The target is a DUF4279 domain-containing protein from Pseudomonadota, a domain whose function is still unassigned. Its binding site lies mostly on neighbouring strands, with loops at the edges. Basic and acidic side chains sit close together there, interrupted by greasy and aromatic patches. The binder is a 76-residue miniprotein with two helices and three strands. Both the structures and the outcomes described here were computed from predicted models of the interface, not measured.

Target sequence: MSYKRSASLTFRGFEVNPEVVQSMVGVDAKLLGEKGSPMKANRSNVWQKSFAKFEIEFADDFPICGMIPALLNHASGLKNLCAIRNRISPEFIEVNLVLPIRSSESQEDGFLEIDTLGELYELRATVGFSFV

Starting binder sequence: MKKREVRKKLKELEKKLEEKHGGKRFLIALLPNADDDDDDVLDIELEIISEEGRYDAFANSNDDLDEFLEEVLEDV

Predicted complex (target, then binder):
Amino acid sequence: MSYKRSASLTFRGFEVNPEVVQSMVGVDAKLLGEKGSPMKANRSNVWQKSFAKFEIEFADDFPICGMIPALLNHASGLKNLCAIRNRISPEFIEVNLVLPIRSSESQEDGFLEIDTLGELYELRATVGFSFV
Amino acid sequence: MKKREVRKKLKELEKKLEEKHGGKRFLIALLPNADDDDDDVLDIELEIISEEGRYDAFANSNDDLDEFLEEVLEDV
């Protein structure tokens, strides 16, 4: 299997400039969007909510249970992320896992550890899954 | 916009990308959004995945879906 997994953390629905959120996290965002700005150059369609998305990729044999802890650590850790949440008051904090499964000949499975669930609860983040 | 209709068109896009790229397999993830309904999407966030890399694409309810997907096909 050669399709990588990914995990992303998105702050969405805040009023500060998304570049400020990137600076507070301290790593480059994968994508930023500012409410009211064109979604593409020379287009009238605009972002409806500001967001800052941070992402890391994993080899296809990386344990699923390790993806969210690695993501949170990459994005400066739970303590800092909660401080950012308190400062910018986003409408949503979304963790998404993208799990390529159609290229696998074997059963795919995994789990989330209790400590991981605790961290997500503390951050007030949802978890979405995309099995592709 | 109905999720089922979007997913149908994404499957068509996967086939077109495969044809464009000499049979390379593409997987297209429609990422969930916390404010989506069970059946409807407001914003479209795609990750287009190949063996060589990833491409992100975005649209919302104000975009023409077919025009958006043609842009993705041209860009990828």

In the starting design, the binder's E14 paired with the target's R102, its E45 and E47 with K53, its D56 with K30, and its E71 with K40 and R43. Binder F58 lay against the target's L31 and W47, while binder L27 covered Y3, P100, R102 and V132.

The first design carried K11L + E47L. K11, on the first helix, only grazed the target's R102. E47, on the second strand, hydrogen-bonded to S6 and formed a salt bridge with K53, though it also sat near the like-charged E55. With K11L + E47L, the predicted affinity of the binder for the target stayed about where it was, and the starting design remained the current lead. L47 now lay against V98, while L11 still only grazed R102. The new greasy contact may have made up for the lost polar ones.

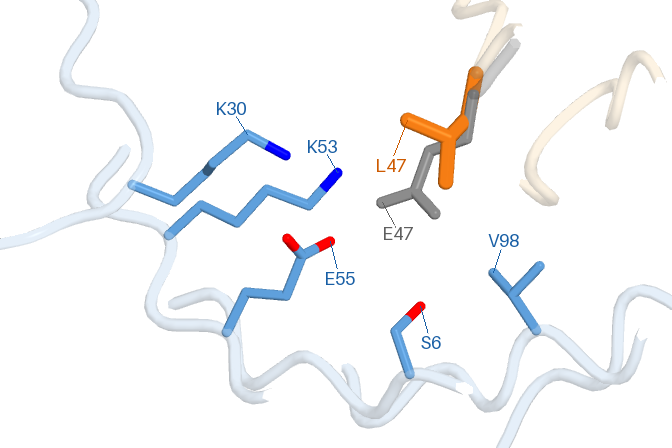
E47L beside the target's S6, K30, K53, E55 and V98, with the old side chain in gray, the new one in orange and the target's residues in blue. Here and below, any dashes link polar atoms that lie close in one sampled model; only those that persist from model to model count as bonds in the text.

The next design combined R25K + A34P + D56Y. R25, in a loop, contacted Y3 through a backbone hydrogen bond and its side chain, close to the like-charged R102. A34 touched F92 and E94 and made a backbone hydrogen bond to E94. D56, on the third strand, paired with K30. Against the running best, the trio likely won on binding, and all three mutations were carried forward. K25 kept the backbone bond to Y3, and P34 kept its contacts with F92 and E94 but not the hydrogen bond. Y56 covered K30, L31 and E55 and hydrogen-bonded to E55, while binder A29 now reached V98. The broad aromatic ring of Y56 is a plausible contributor, but the mutations were not separated.

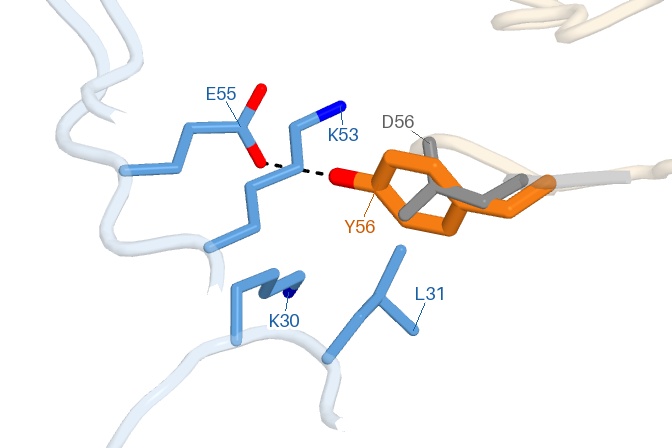
D56Y beside the target's K30, L31, K53 and E55.

P32L + Y56E followed. P32 rested on the target's N96 and G128, and Y56 made the contacts just described. The pair seemed to hurt binding in the model, so the lead was kept. L32 made only slight contact with N96, E56 faced the like-charged E55, and A29 lost V98. Swapping an aromatic ring for a negative charge beside an acid probably contributed, though P32L may share the blame.

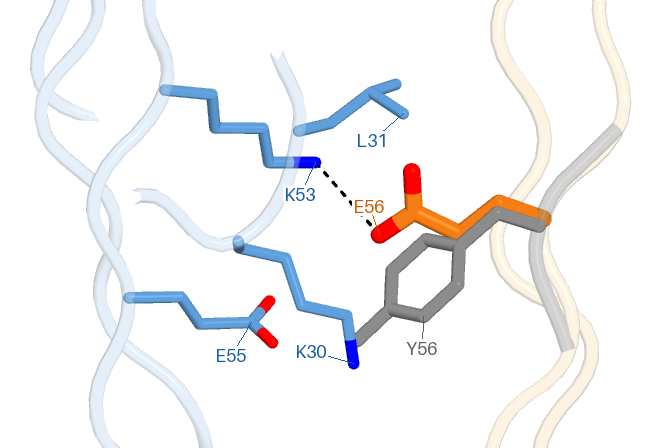
Y56E beside the target's K30, L31, K53 and E55.

A single mutation, E51D, came next. E51, in the loop between the second and third strands, lay against the target's M1 and Y3. Once D51 was introduced, the binder became neither a tighter nor a weaker one by prediction, and E51 stayed in the lead. D51 still met M1 but no longer covered Y3, as might be expected of a shorter side chain.

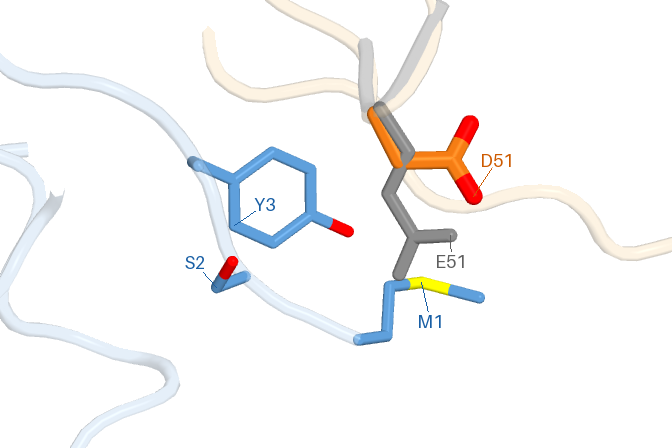
E51D beside the target's M1, S2 and Y3.

R54K was also made alone. R54, on the third strand, used its side chain to hydrogen-bond to the backbone of K4 and formed a salt bridge with E57. For the R54K variant, the predicted strength of binding grew, and K54 joined the lead. K54 paired with both E55 and E57 and hydrogen-bonded to S6. Elsewhere, A29 lost V98 and E47 lost its bond to S6. Engaging two acids instead of one probably outweighed those losses.

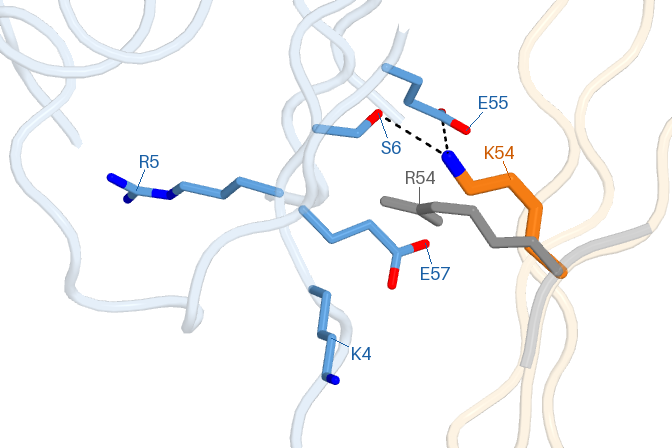
R54K beside the target's K4, R5, S6, E55 and E57.

Then came L31T + P32I + Y56E. Binder L31 made light contact with the target's K53, N96, V98 and S130; P32 rested on N96 and G128; Y56 covered K30 and L31 and bonded to E55. The predicted affinity was badly compromised, and the lead stood. The model could no longer place the binder reliably, so there were no new contacts to read. Renewed negative charge near E55 may have played a part, but the three changes cannot be told apart.

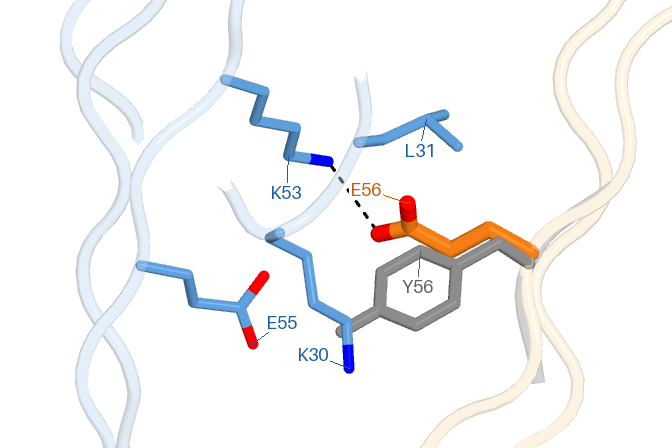
Y56E beside the target's K30, L31, K53 and E55.

The next design paired E47P + F58V. E47 held K53 by a salt bridge while lying near E55, and F58 sat against the target's L31 and W47. With these mutations, the predicted affinity fell sharply, and neither was kept. No trustworthy arrangement of the complex emerged. Proline fits poorly within a strand and valine is smaller than phenylalanine, so either change could have contributed.

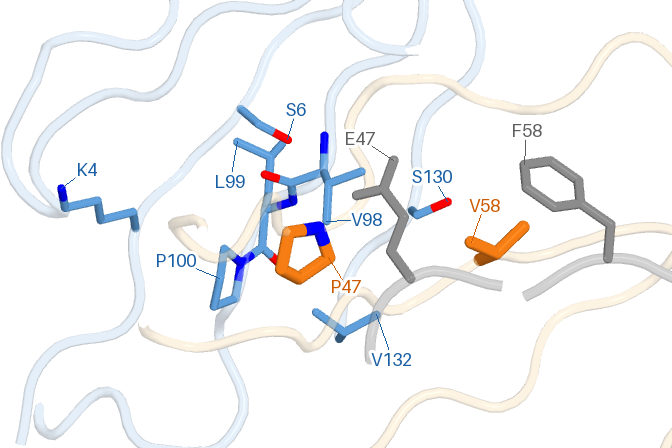
E47P and F58V, laid onto the earlier pose, beside the target's K4, S6, V98, L99, P100, S130 and V132.

A29M + E51D changed the first strand and a loop. A29 lightly touched V98, S130 and V132, while E51 lay on M1 and Y3. Against the running best, the pair likely lost on binding by a wide margin, leaving the lead unchanged. Its binding position could not be modelled with confidence. Since E51D alone had made little difference in an earlier lead, the much bulkier M29 is the likelier culprit, though this was not tested alone.

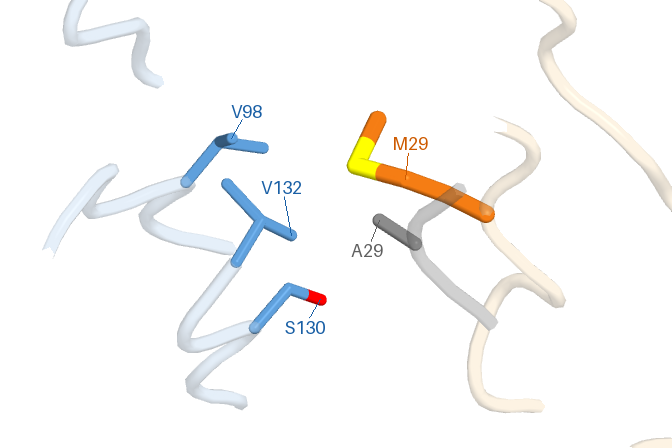
A29M beside the target's V98, S130 and V132.

K11R + K54R + Y56E came next. K11 sat near the like-charged R102, K54 paired with E55 and E57 and bonded to S6, and Y56 covered K30 and L31 and bonded to E55. Together the mutations seemed to hurt binding in the prediction, and the lead held. R11 lay against R102. R54 bonded to S6 and the backbone of K4 but paired only with E57. E56 gained a salt bridge with K53, yet sat near E55. Losing favorable contacts to E55 at two positions may explain the drop.

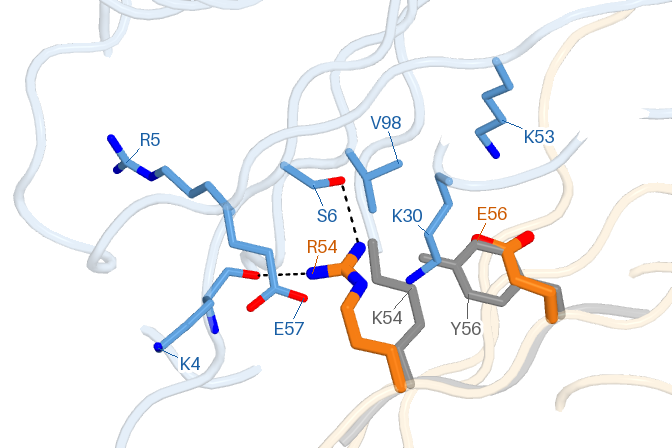
K54R and Y56E beside the target's K4, R5, S6, K30, K53, E57 and V98.

The following design held K11Y + K25N + F58Y. K11 lay near R102, K25 made its backbone hydrogen bond to Y3, and F58 sat against the target's L31 and W47. Once the three were introduced, the binder became a weaker one by prediction, and none was retained. Y58 kept both of its partners, but N25 only brushed Y3 and Y11 only brushed R102. L27 gained R102 and D63 gained N45, while Y56 lost L31. The missing bond to Y3 is one possible cause.

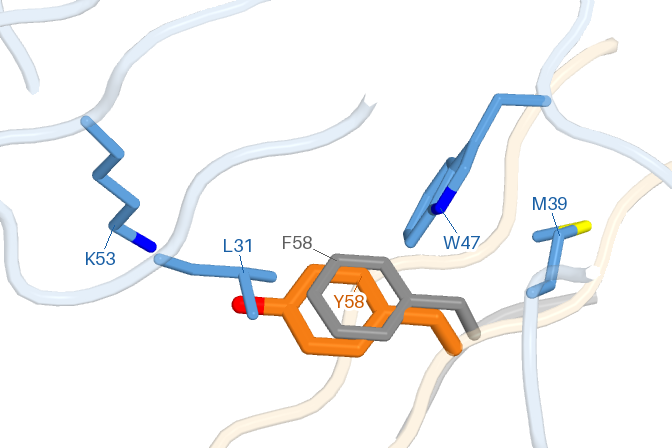
F58Y beside the target's L31, M39, W47 and K53.

I28S + D35E + F58L came next. I28 lightly touched R102 and V132, D35 lay on F92, and F58 covered the target's L31 and W47. For this variant, the predicted strength of binding shrank, and the lead was unchanged. S28 barely met V132. E35 kept F92 and paired with K49, but sat near the like-charged E91. L58 kept W47 and lost the target's L31. Binder L31 gained N96 and V98, while K54 lost its salt bridge with E57. The reduced contact at position 58 may have mattered, since leucine lacks an aromatic ring.

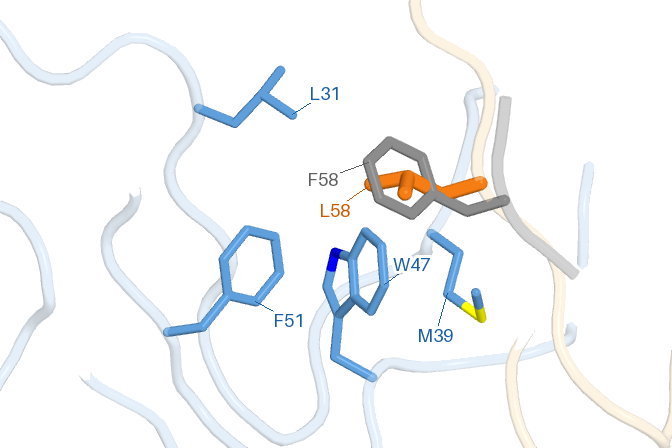
F58L beside the target's L31, M39, W47 and F51.

Another design joined L30F + D35Y. L30, on the first strand, made a backbone hydrogen bond to S130, and D35 lay on F92. The predicted affinity improved, and both mutations entered the lead. F30 merely brushed S130, without the hydrogen bond, while Y35 stayed against F92; P32 lost N96. An aromatic residue suits F92 better than a charged one, which may account for the gain, though L30F was not tested separately.

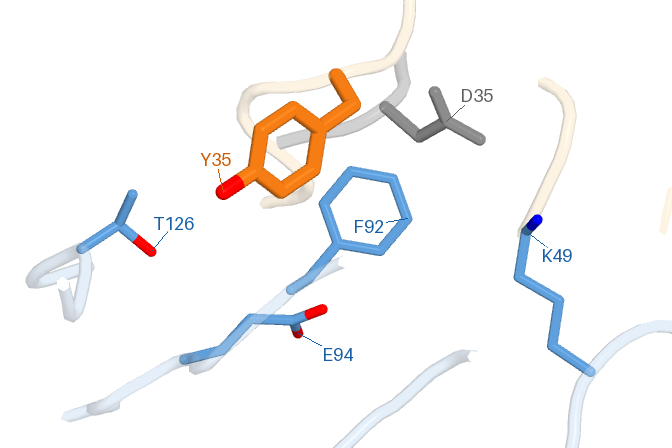
D35Y beside the target's K49, F92, E94 and T126.

K25Y was tested alone. K25's recorded contact was its backbone hydrogen bond to Y3. With K25Y, the predicted affinity of the binder for the target fell steeply, and K25 was kept. The modelled complex lost its definition, so the contacts offer no explanation; a bulky ring may simply be poorly tolerated here.

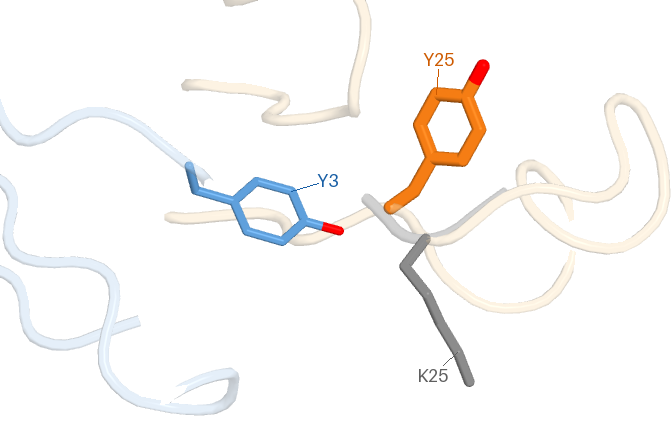
K25Y, laid onto the earlier pose, beside the target's Y3.

L27V + L31N altered the first strand and the loop after it. L27 covered Y3, P100 and V132, and binder L31 lightly touched K53, V98 and S130. Against the running best, the pair likely lost on binding, and the lead stayed. V27 met Y3, R102 and V132 but not P100. N31 hydrogen-bonded to N96 and, through its side chain, to the backbone of F129. A29 gained V98, and N33 gained F92 and E94. However, P32 lost G128, Y35 lost F92 and K54 lost E57. The new polar contacts apparently did not repay those losses.

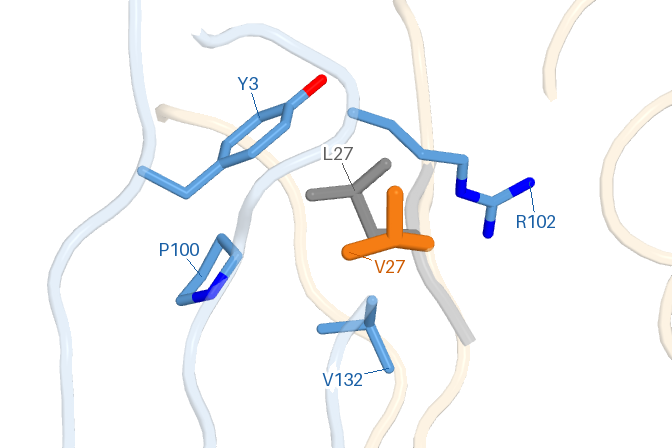
L27V beside the target's Y3, P100, R102 and V132.

E51Y + E52D + E71V spanned a loop and the second helix. E51 lay on M1 and Y3, E52 had no lasting contact with the target, and E71 paired with K40. The combination seemed to hurt binding severely in the model, and the lead was left as it was. No dependable pose remained to show why. Valine cannot replace E71's salt bridge, but that loss was not isolated.

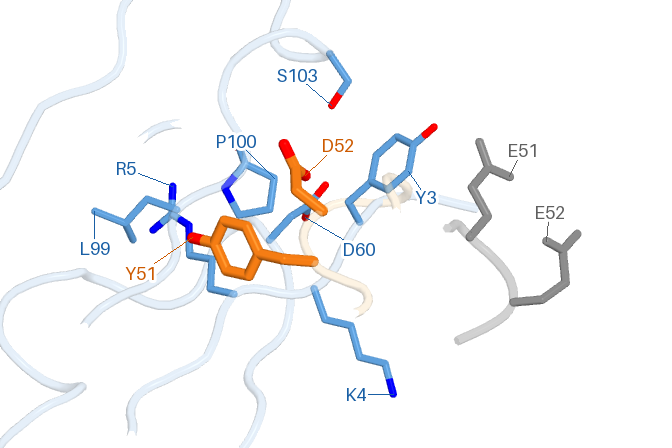
E51Y and E52D, laid onto the earlier pose, beside the target's Y3, K4, R5, D60, L99, P100 and S103.

K54D was a single mutation. K54 bonded to S6 and paired with E55 and E57. Once D54 was introduced, the binder became a much weaker one by prediction, so K54 remained. D54 found no stable partner on the target, and E14 lost its salt bridge with R102. A negative charge facing two acids would be expected to repel them.

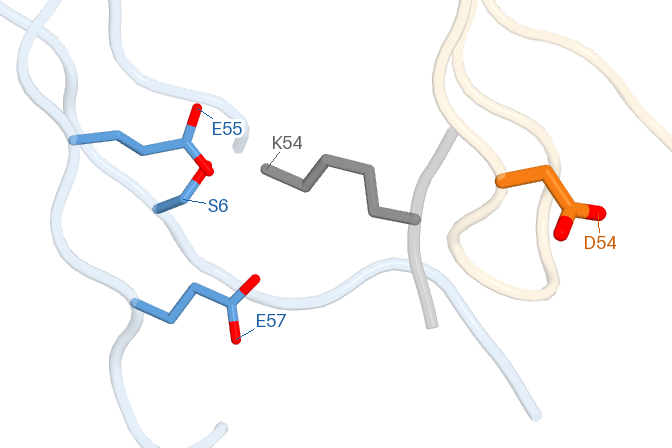
K54D beside the target's S6, E55 and E57.

I28M + E52D + K54Q followed. I28 lightly touched R102 and V132, E52 had no lasting contact, and K54 held S6, E55 and E57. For this variant, the predicted strength of binding shrank greatly, and the lead survived. The binder's placement was again too uncertain to interpret. Glutamine is neutral and cannot form K54's salt bridges, a likely but unisolated cause.

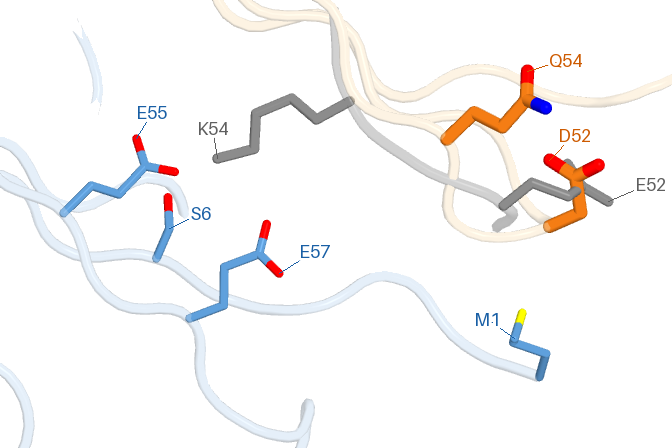
K54Q and E52D, laid onto the earlier pose, beside the target's M1, S6, E55 and E57.

The overall best was therefore the design that had added L30F + D35Y to R25K, A34P, D56Y and R54K. It was predicted to bind far better than the starting design.

Final binder sequence: MKKREVRKKLKELEKKLEEKHGGKKFLIAFLPNPYDDDDDVLDIELEIISEEGKYYAFANSNDDLDEFLEEVLEDV

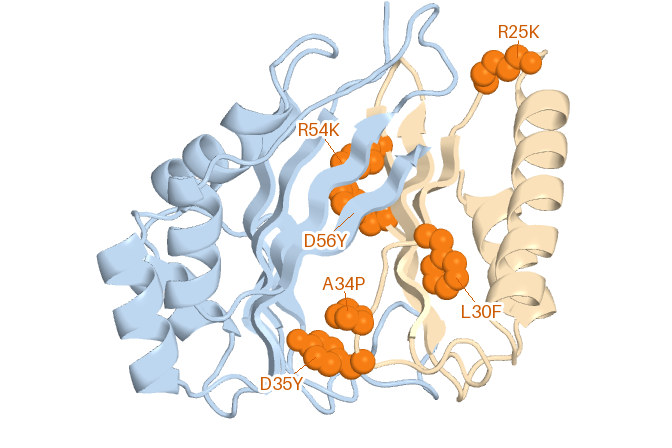
The whole final complex, with the target in pale blue, the binder in pale orange and the side chains that differ from the start as orange spheres.

The predictions favor a binder that answers this site's charges one by one and covers its greasy patches. Position 54 gives the clearest lesson: facing E55 and E57, lysine did better than arginine, and aspartate did far worse. Position 56 favors tyrosine, which covers K30 and L31 and bonds to E55; glutamate appeared there only in weaker combinations. Position 58 favors phenylalanine against L31 and W47, as valine, tyrosine and leucine all came in losing groups, though never alone.

At position 25, lysine preserves the backbone bond to Y3, and tyrosine is best avoided. Position 35 appears to suit an aromatic residue against F92, and position 27 a leucine across Y3, P100 and V132, with less certainty because other changes came along. Acids at positions 14, 45 and 71 match R102, R12 with K53, and K40. Position 47 is less strict: glutamate pairs with K53, and leucine was tolerated alongside K11L, but proline is a risk. Position 51 tolerated a shorter acid. Above all, the models advise against placing negative charge near E55 and E57, and they suggest caution with added bulk at position 29.